# Mutating a minibinder against Pcc1

The target is transcription factor Pcc1 from Candidatus Marsarchaeota group 2.

Target sequence: MYSKRMVRRLWPSPSEVCSVSTSTLGLTEVDAELCVHMVSPAQAESVYWAVLPEVETWPRGATSVRLTLSGSTVCAYIHATRISDMRAALNSVGSWLHVAATLLGEVA

Starting binder sequence: VRSSSELWEEFARPIQELFKRAKNKDQRAAAAALLSIYVKIRSRADRIDDPEEREREARRLIGELEPRMREVAEEIQ

Backbone model:
């Protein structure tokens, strides 16, 4: 492991955490955690269902994405083997969570 | 930037109404499926750097999504 890096972003009740893990010979592993915190479990469930189809159809390859729902919080966990792949995945997943959480936060 | 964002927010209102009307998990799932498409196409359009092109693409994609929104609205009436 070479380094661990944490990134936090705020949306309407969301949070974002990113960590970087590397092997002895260089950067070979990047992990990110992106979370949105809703005001109610029902809103969080709707965010989860809105984003889940994109996560379930995530292309096989150098990146993987997992989505969890816990109470009023939805989290995406991204694993990549290259920083450029992680940056692209963060942009997509982060955008999906932000748009969904913003839309559903206004329903409350 | 702001103009394309306003187009997306205006189209978001009918979607928000579907979530308000949904009475059970199946109806919420139908609304969520529509929202899934909305978040996907909006996120792609928002990455367009040129504001005029971004607005044009937003209008095109909203026009393509509107019939599907009406189908979902009929399903959860």
């Amino acid at each position: 492991m070479y380094s661990k890096r944490m990134v936090r972003r705020l949306w309407p009740s969301p949070s974002e955490v990113c960590s970087v893990s590397t092997s002895t010979l260089g950067l070979t592993e990047v992990d990110a955690e992106l979370c949105v915190h809703m005001v109610s479990p029902a809103q969080a469930e709707s965010v989860y269902w809105a984003v889940l189809p994109e996560v379930e159809t995530w292309p096989r390859g150098a990146t993987s994405v997992r989505l969890t729902l816990s109470g009023s919080t939805v989290c995406a966990y991204i694993h990549a083997t290259r920083i450029s792949d992680m940056r692209a995945a963060l942009n997509s997943v982060g955008s999906w969570l932000h748009v969904a959480a913003t839309l559903l936060g206004e329903v409350a | 930037v702001r103009s394309s964002s306003e187009l997306w927010e205006e189209f978001a209102r009918p979607i928000q109404e579907l979530f308000k009307r949904a009475k059970n998990k199946d109806q919420r799932a139908a609304a969520a499926a529509l929202l899934s498409i909305y978040v996907k196409i909006r996120s792609r359009a928002d990455r367009i750097d040129d504001p005029e092109e971004r607005e044009r693409e937003a209008r095109r994609l909203i026009g393509e999504l509107e019939p599907r929104m009406r189908e979902v609205a009929e399903e959860i009436q």

All structures and outcomes here are computed predictions, with no experiment to confirm them.

## Mutant 1

Q: If the binder adopts Q16->H, is the mutation worth keeping?

A: No, predicted binding declines sharply. On helix 1, Q16 hydrogen-bonds to target E106 and the L103 backbone while touching L103 and V107. With histidine, no reliable complex emerges; its rigid ring probably cannot reproduce those bonds.

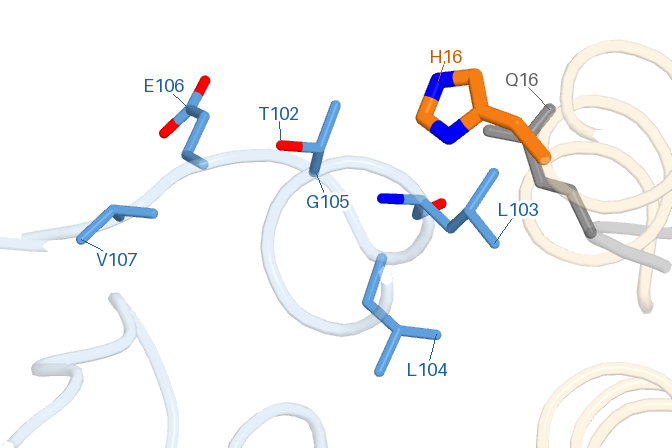
Q16->H near target L103, E106 and V107, with the old side chain gray, the new one orange and target residues blue. Only one of the repeated predictions is pictured each time, with dashes for its possible hydrogen bonds; the text counts only contacts that most of the models share.

## Mutant 2

Q: Gain, loss or no change from E9->D/L35->K/R42->K?

A: A large predicted loss, with the binder's placement uncertain. Originally, E9 lies near target E106, R42 touches target V99, and L35 on helix 2 nestles among target A50, A100, L103 and L104. Burying lysine in that nonpolar patch is a plausible cause, though the mutations are not separated.

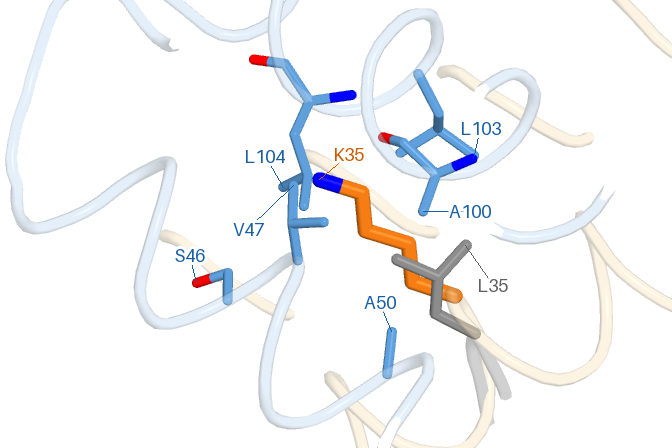
L35->K, overlaid on the earlier pose, among target A50, A100, L103 and L104.

## Mutant 3

Q: Is S36->N expected to bind less or more avidly than the current lead?

A: More avidly, and it becomes the current lead. On helix 2, asparagine keeps serine's packing and backbone hydrogen bond with target A50, adding contact with P53 and a hydrogen bond to E54. The longer amide apparently reaches partners that serine cannot.

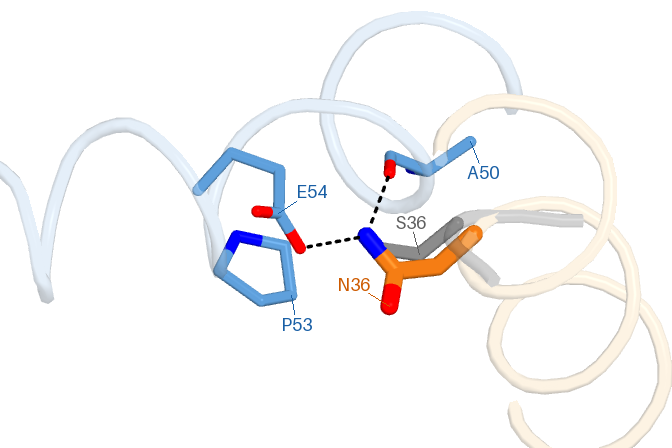
S36->N beside target A50, P53 and E54.

## Mutant 4

Q: Does A12->Y/Q16->L/F19->N favor binding or disfavor it?

A: It strongly disfavors predicted binding, leaving no dependable arrangement. In the current lead, A12 touches target L103, and F19, also on helix 1, covers target S46, L104 and V107. Crowding at position 12, losing Q16's hydrogen bonds and removing F19's ring could each contribute.

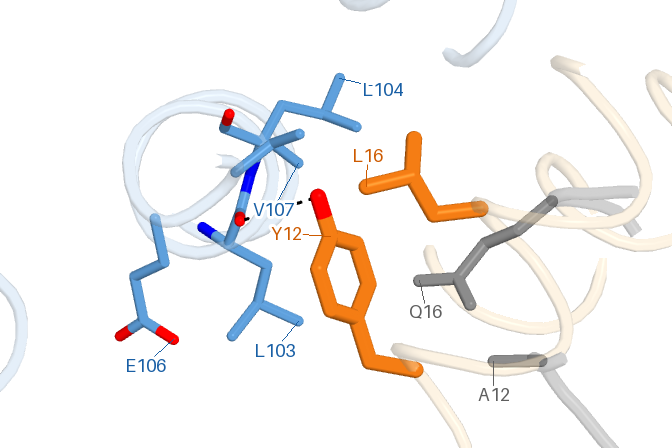
Q16->L and A12->Y near target L103, E106 and V107.

## Mutant 5

Q: Does L35->F leave affinity intact?

A: No, modelled affinity drops steeply. Leucine fits against target A50, L103 and L104, whereas the phenylalanine mutant cannot be placed with confidence. Both residues are hydrophobic, so size and shape probably matter here.

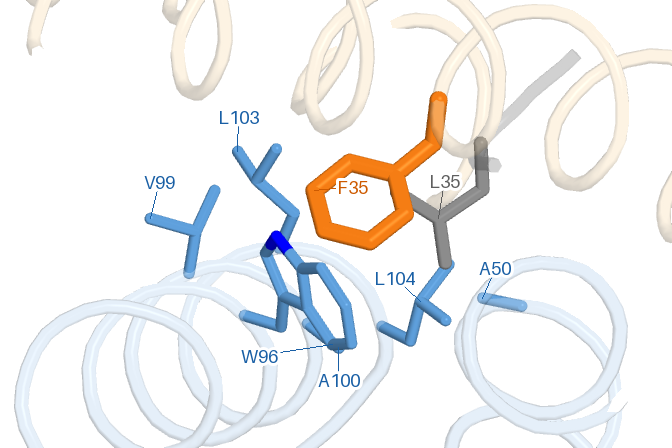
L35->F among target A50, A100, L103 and L104.

## Mutant 6

Q: Would A12->S/Q16->W/V39->F be worth keeping?

A: No, computed binding falls heavily and the complex is poorly defined. Before mutation, A12 and Q16 meet target L103, while V39 on helix 2 rests against target W96, V99 and A100. Two bulky rings may crowd the interface, and Q16's amide is gone, but no single mutation can be blamed.

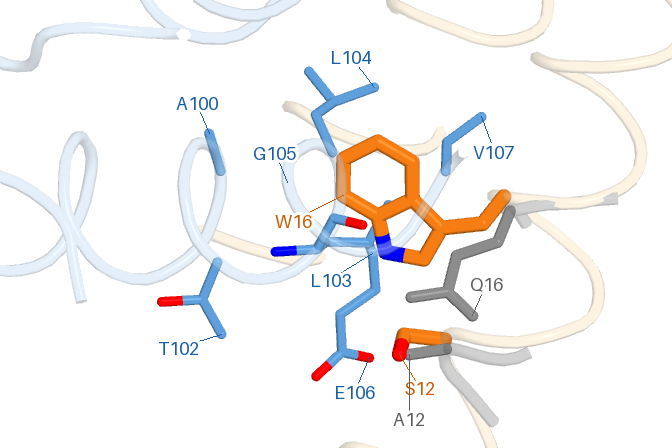
Q16->W and A12->S, overlaid on the earlier pose, near target L103, E106 and V107.

## Mutant 7

Q: Gain, loss or no change from E9->V?

A: A large predicted loss. E9 on helix 1 sits near target E106, so removing its negative charge might seem helpful. Valine makes no lasting target contact, and the contacts do not explain the decline.

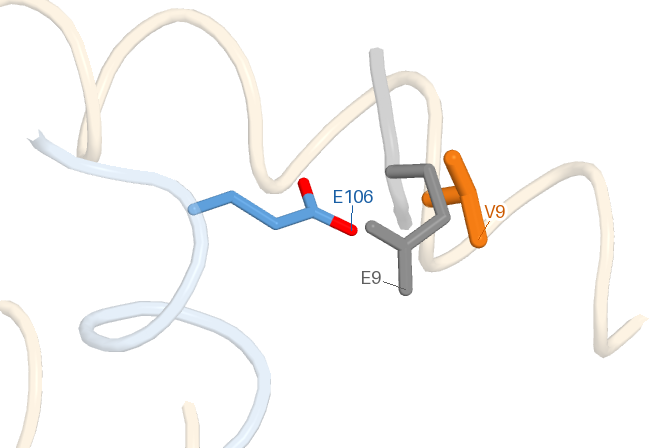
E9->V and target E106.

## Mutant 8

Q: Does L35->Y bind less or more avidly than the current lead?

A: Far less avidly, by prediction, and with no trustworthy pose. Tyrosine probably overfills leucine's place against target A50, L103 and L104, while also bringing a hydroxyl into nonpolar surroundings.

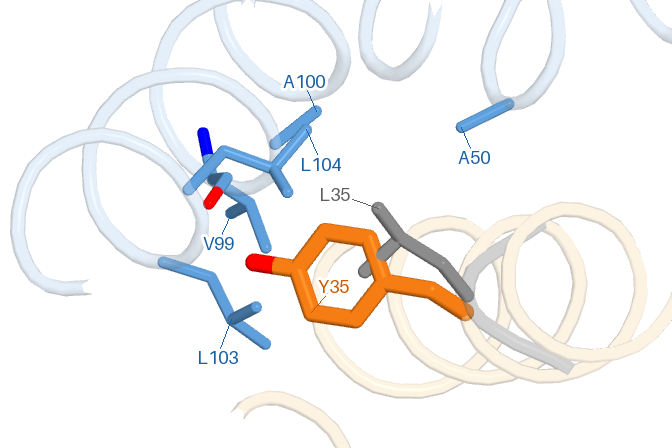
L35->Y, overlaid on the earlier pose, among target A50, L103 and L104.

## Mutant 9

Q: Does A29->K favor binding or disfavor it?

A: It favors predicted binding and joins the current lead. Alanine at this helix 2 position has no stable target contact, but lysine lies against target W49, whose broad ring suits a long, positively charged side chain. Binder A32 also regains contact with W49, and binder R28 forms a salt bridge with target E45, so the benefit may be partly indirect.

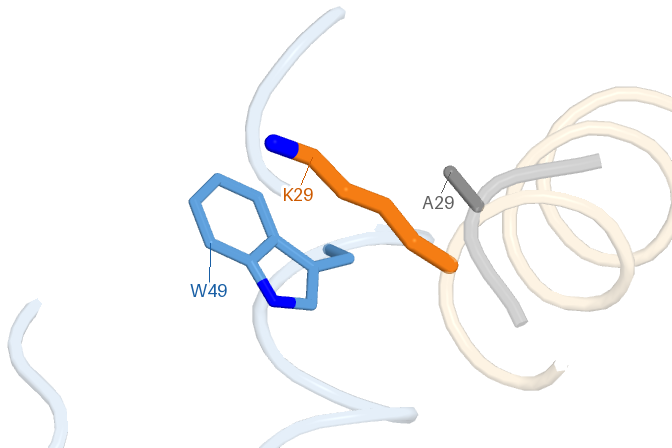
A29->K beside target W49.

## Mutant 10

Q: Does S43->L leave affinity intact?

A: Yes, predicted affinity is about the same, so the current lead keeps serine. Leucine trades a hydrogen bond from helix 2 to target S95 for packing on S95 and W96. Elsewhere, gains and losses may cancel: binder K40 gains a salt bridge to target E54, for example, while binder R42 leaves target V99.

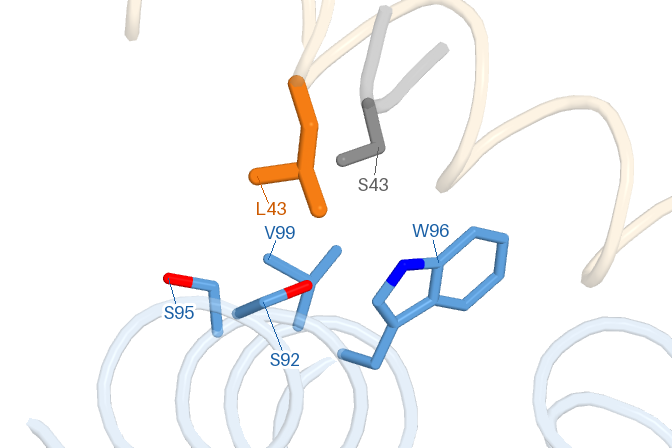
S43->L near target S95 and W96.

## Mutant 11

Q: If adopted, would F19->W/K20->P/S43->E be worth keeping?

A: No, expected binding declines greatly, and no convincing complex forms. In the current lead, F19 and K20 both touch target V107, and S43 bonds to target S95. Proline may distort helix 1 and tryptophan may be too large, but the individual effects are unknown.

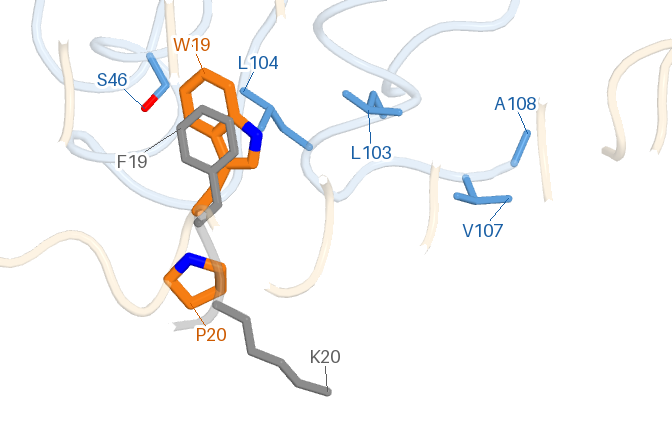
F19->W and K20->P near target S46, L104 and V107.

## Mutant 12

Q: Gain, loss or no change from F11->M/R47->A/E55->R?

A: A predicted gain, and all three mutations enter the current lead. Positions 11 (helix 1) and 55 (helix 3) have no consistent target contact before or after. On helix 2, R47->A removes a hydrogen bond to target S92, and binder S43 loses its bond to target S95. These contacts do not account for the gain, and no one mutation can take credit.

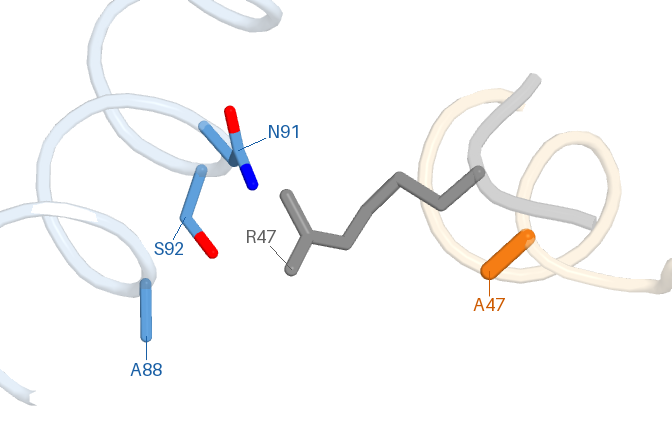
R47->A near target A88, N91 and S92.

## Mutant 13

Q: Is V39->I predicted to bind less or more avidly than the current lead?

A: About equally avidly, so valine stays. Isoleucine still touches target W96 and V99 but exchanges A100 for V51, while binder Y38 loses target L103. The extra carbon seems to rearrange the packing without improving it.

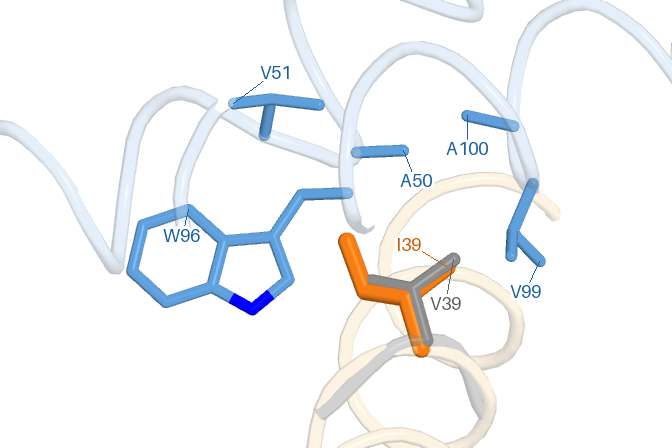
V39->I among target V51, W96, V99 and A100.

## Mutant 14

Q: Does R28->M favor binding or disfavor it?

A: It strongly disfavors modelled binding. Arginine on helix 2 forms a salt bridge with target E45, whereas neutral methionine only grazes target S46. Binder S43 recovers its bond to target S95, but that apparently cannot replace the charge pair.

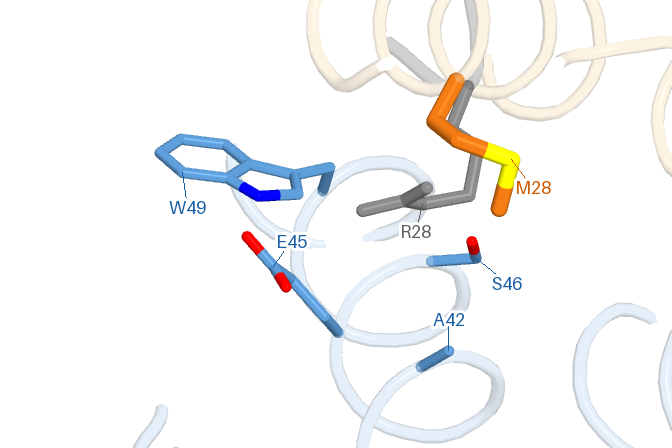
R28->M near target E45, S46 and W49.

## Mutant 15

Q: Does L35->F leave affinity intact in the updated lead?

A: No, predicted affinity again plunges, and the pose is unreliable. Leucine here contacts target A50, A100, L103 and L104. The mutations adopted since mutant 5 seem to make no room for a ring.

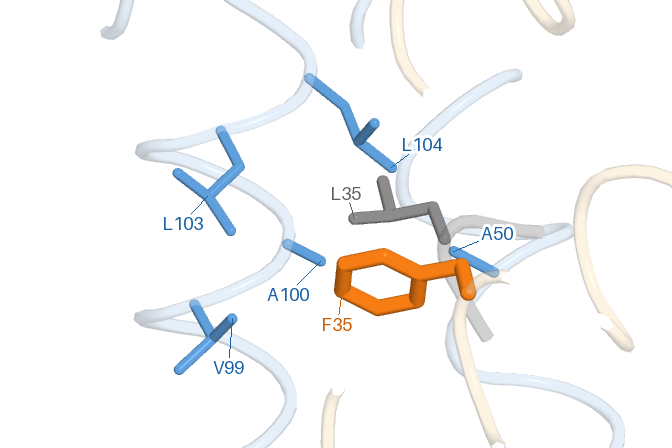
L35->F beside target A50, A100, L103 and L104.

## Mutant 16

Q: Would S43->N be worth adopting?

A: No, computed binding declines. Serine now only brushes target S95 and W96, while asparagine hydrogen-bonds to S95 and leans on W96. The added contacts leave the decline unexplained.

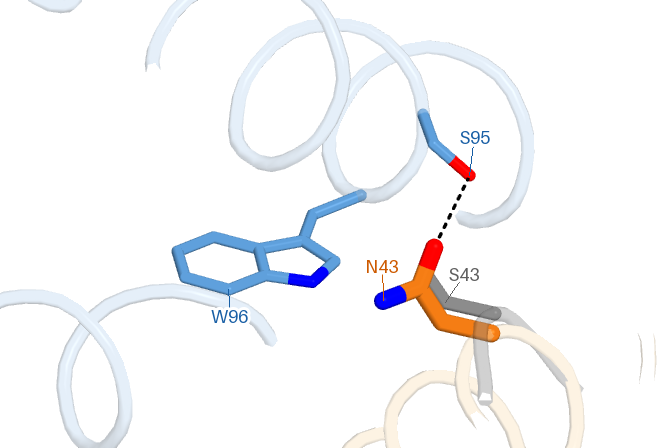
S43->N beside target S95 and W96.

## Mutant 17

Q: Gain, loss or no change from F19->Y/L35->I/Y38->R?

A: A large predicted loss, with no well-defined placement. All three original residues touch target L103, and Y38 on helix 2 also meets target V99. An added hydroxyl, altered branching and a new charge could each disturb this hydrophobic cluster.

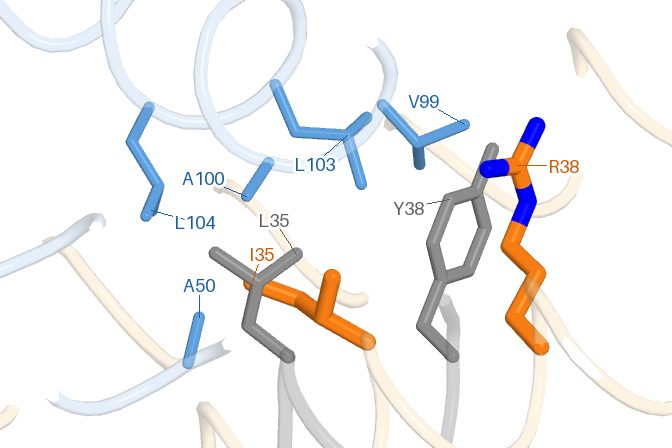
L35->I and Y38->R near target V99, L103 and L104.

## What this target wants

The best design is mutant 12, which carries F11->M/A29->K/S36->N/R47->A/E55->R. It has a confidently modelled interface and is predicted to bind far better than the starting binder.

Final sequence: VRSSSELWEEMARPIQELFKRAKNKDQRKAAAALLNIYVKIRSRADAIDDPEERRREARRLIGELEPRMREVAEEIQ

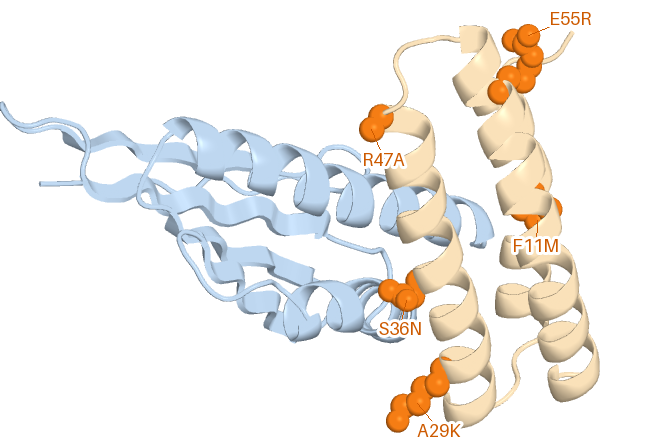
The final complex, with the target pale blue, the binder pale orange and side chains that differ from the start as orange spheres.

The predictions favor a closely fitted hydrophobic center, with binder F19, L35, Y38 and V39 covering the target surface around V99, A100, L103 and L104. Leucine is preferred at 35, while 39 accepts valine or isoleucine. The case for F19 and Y38 is less direct, since they change only alongside other mutations.

Around that center, the predictions favor amides at binder positions 16 and 36, each bonding to both the target backbone and a glutamate. They also favor long, positive side chains at 28 and 29: arginine facing target E45 and lysine against target W49.

The changes predicted to be worth avoiding in the binder are aromatic rings at 35, histidine at 16, loss of the salt bridge at 28 and, for unclear reasons, valine at 9 and asparagine at 43.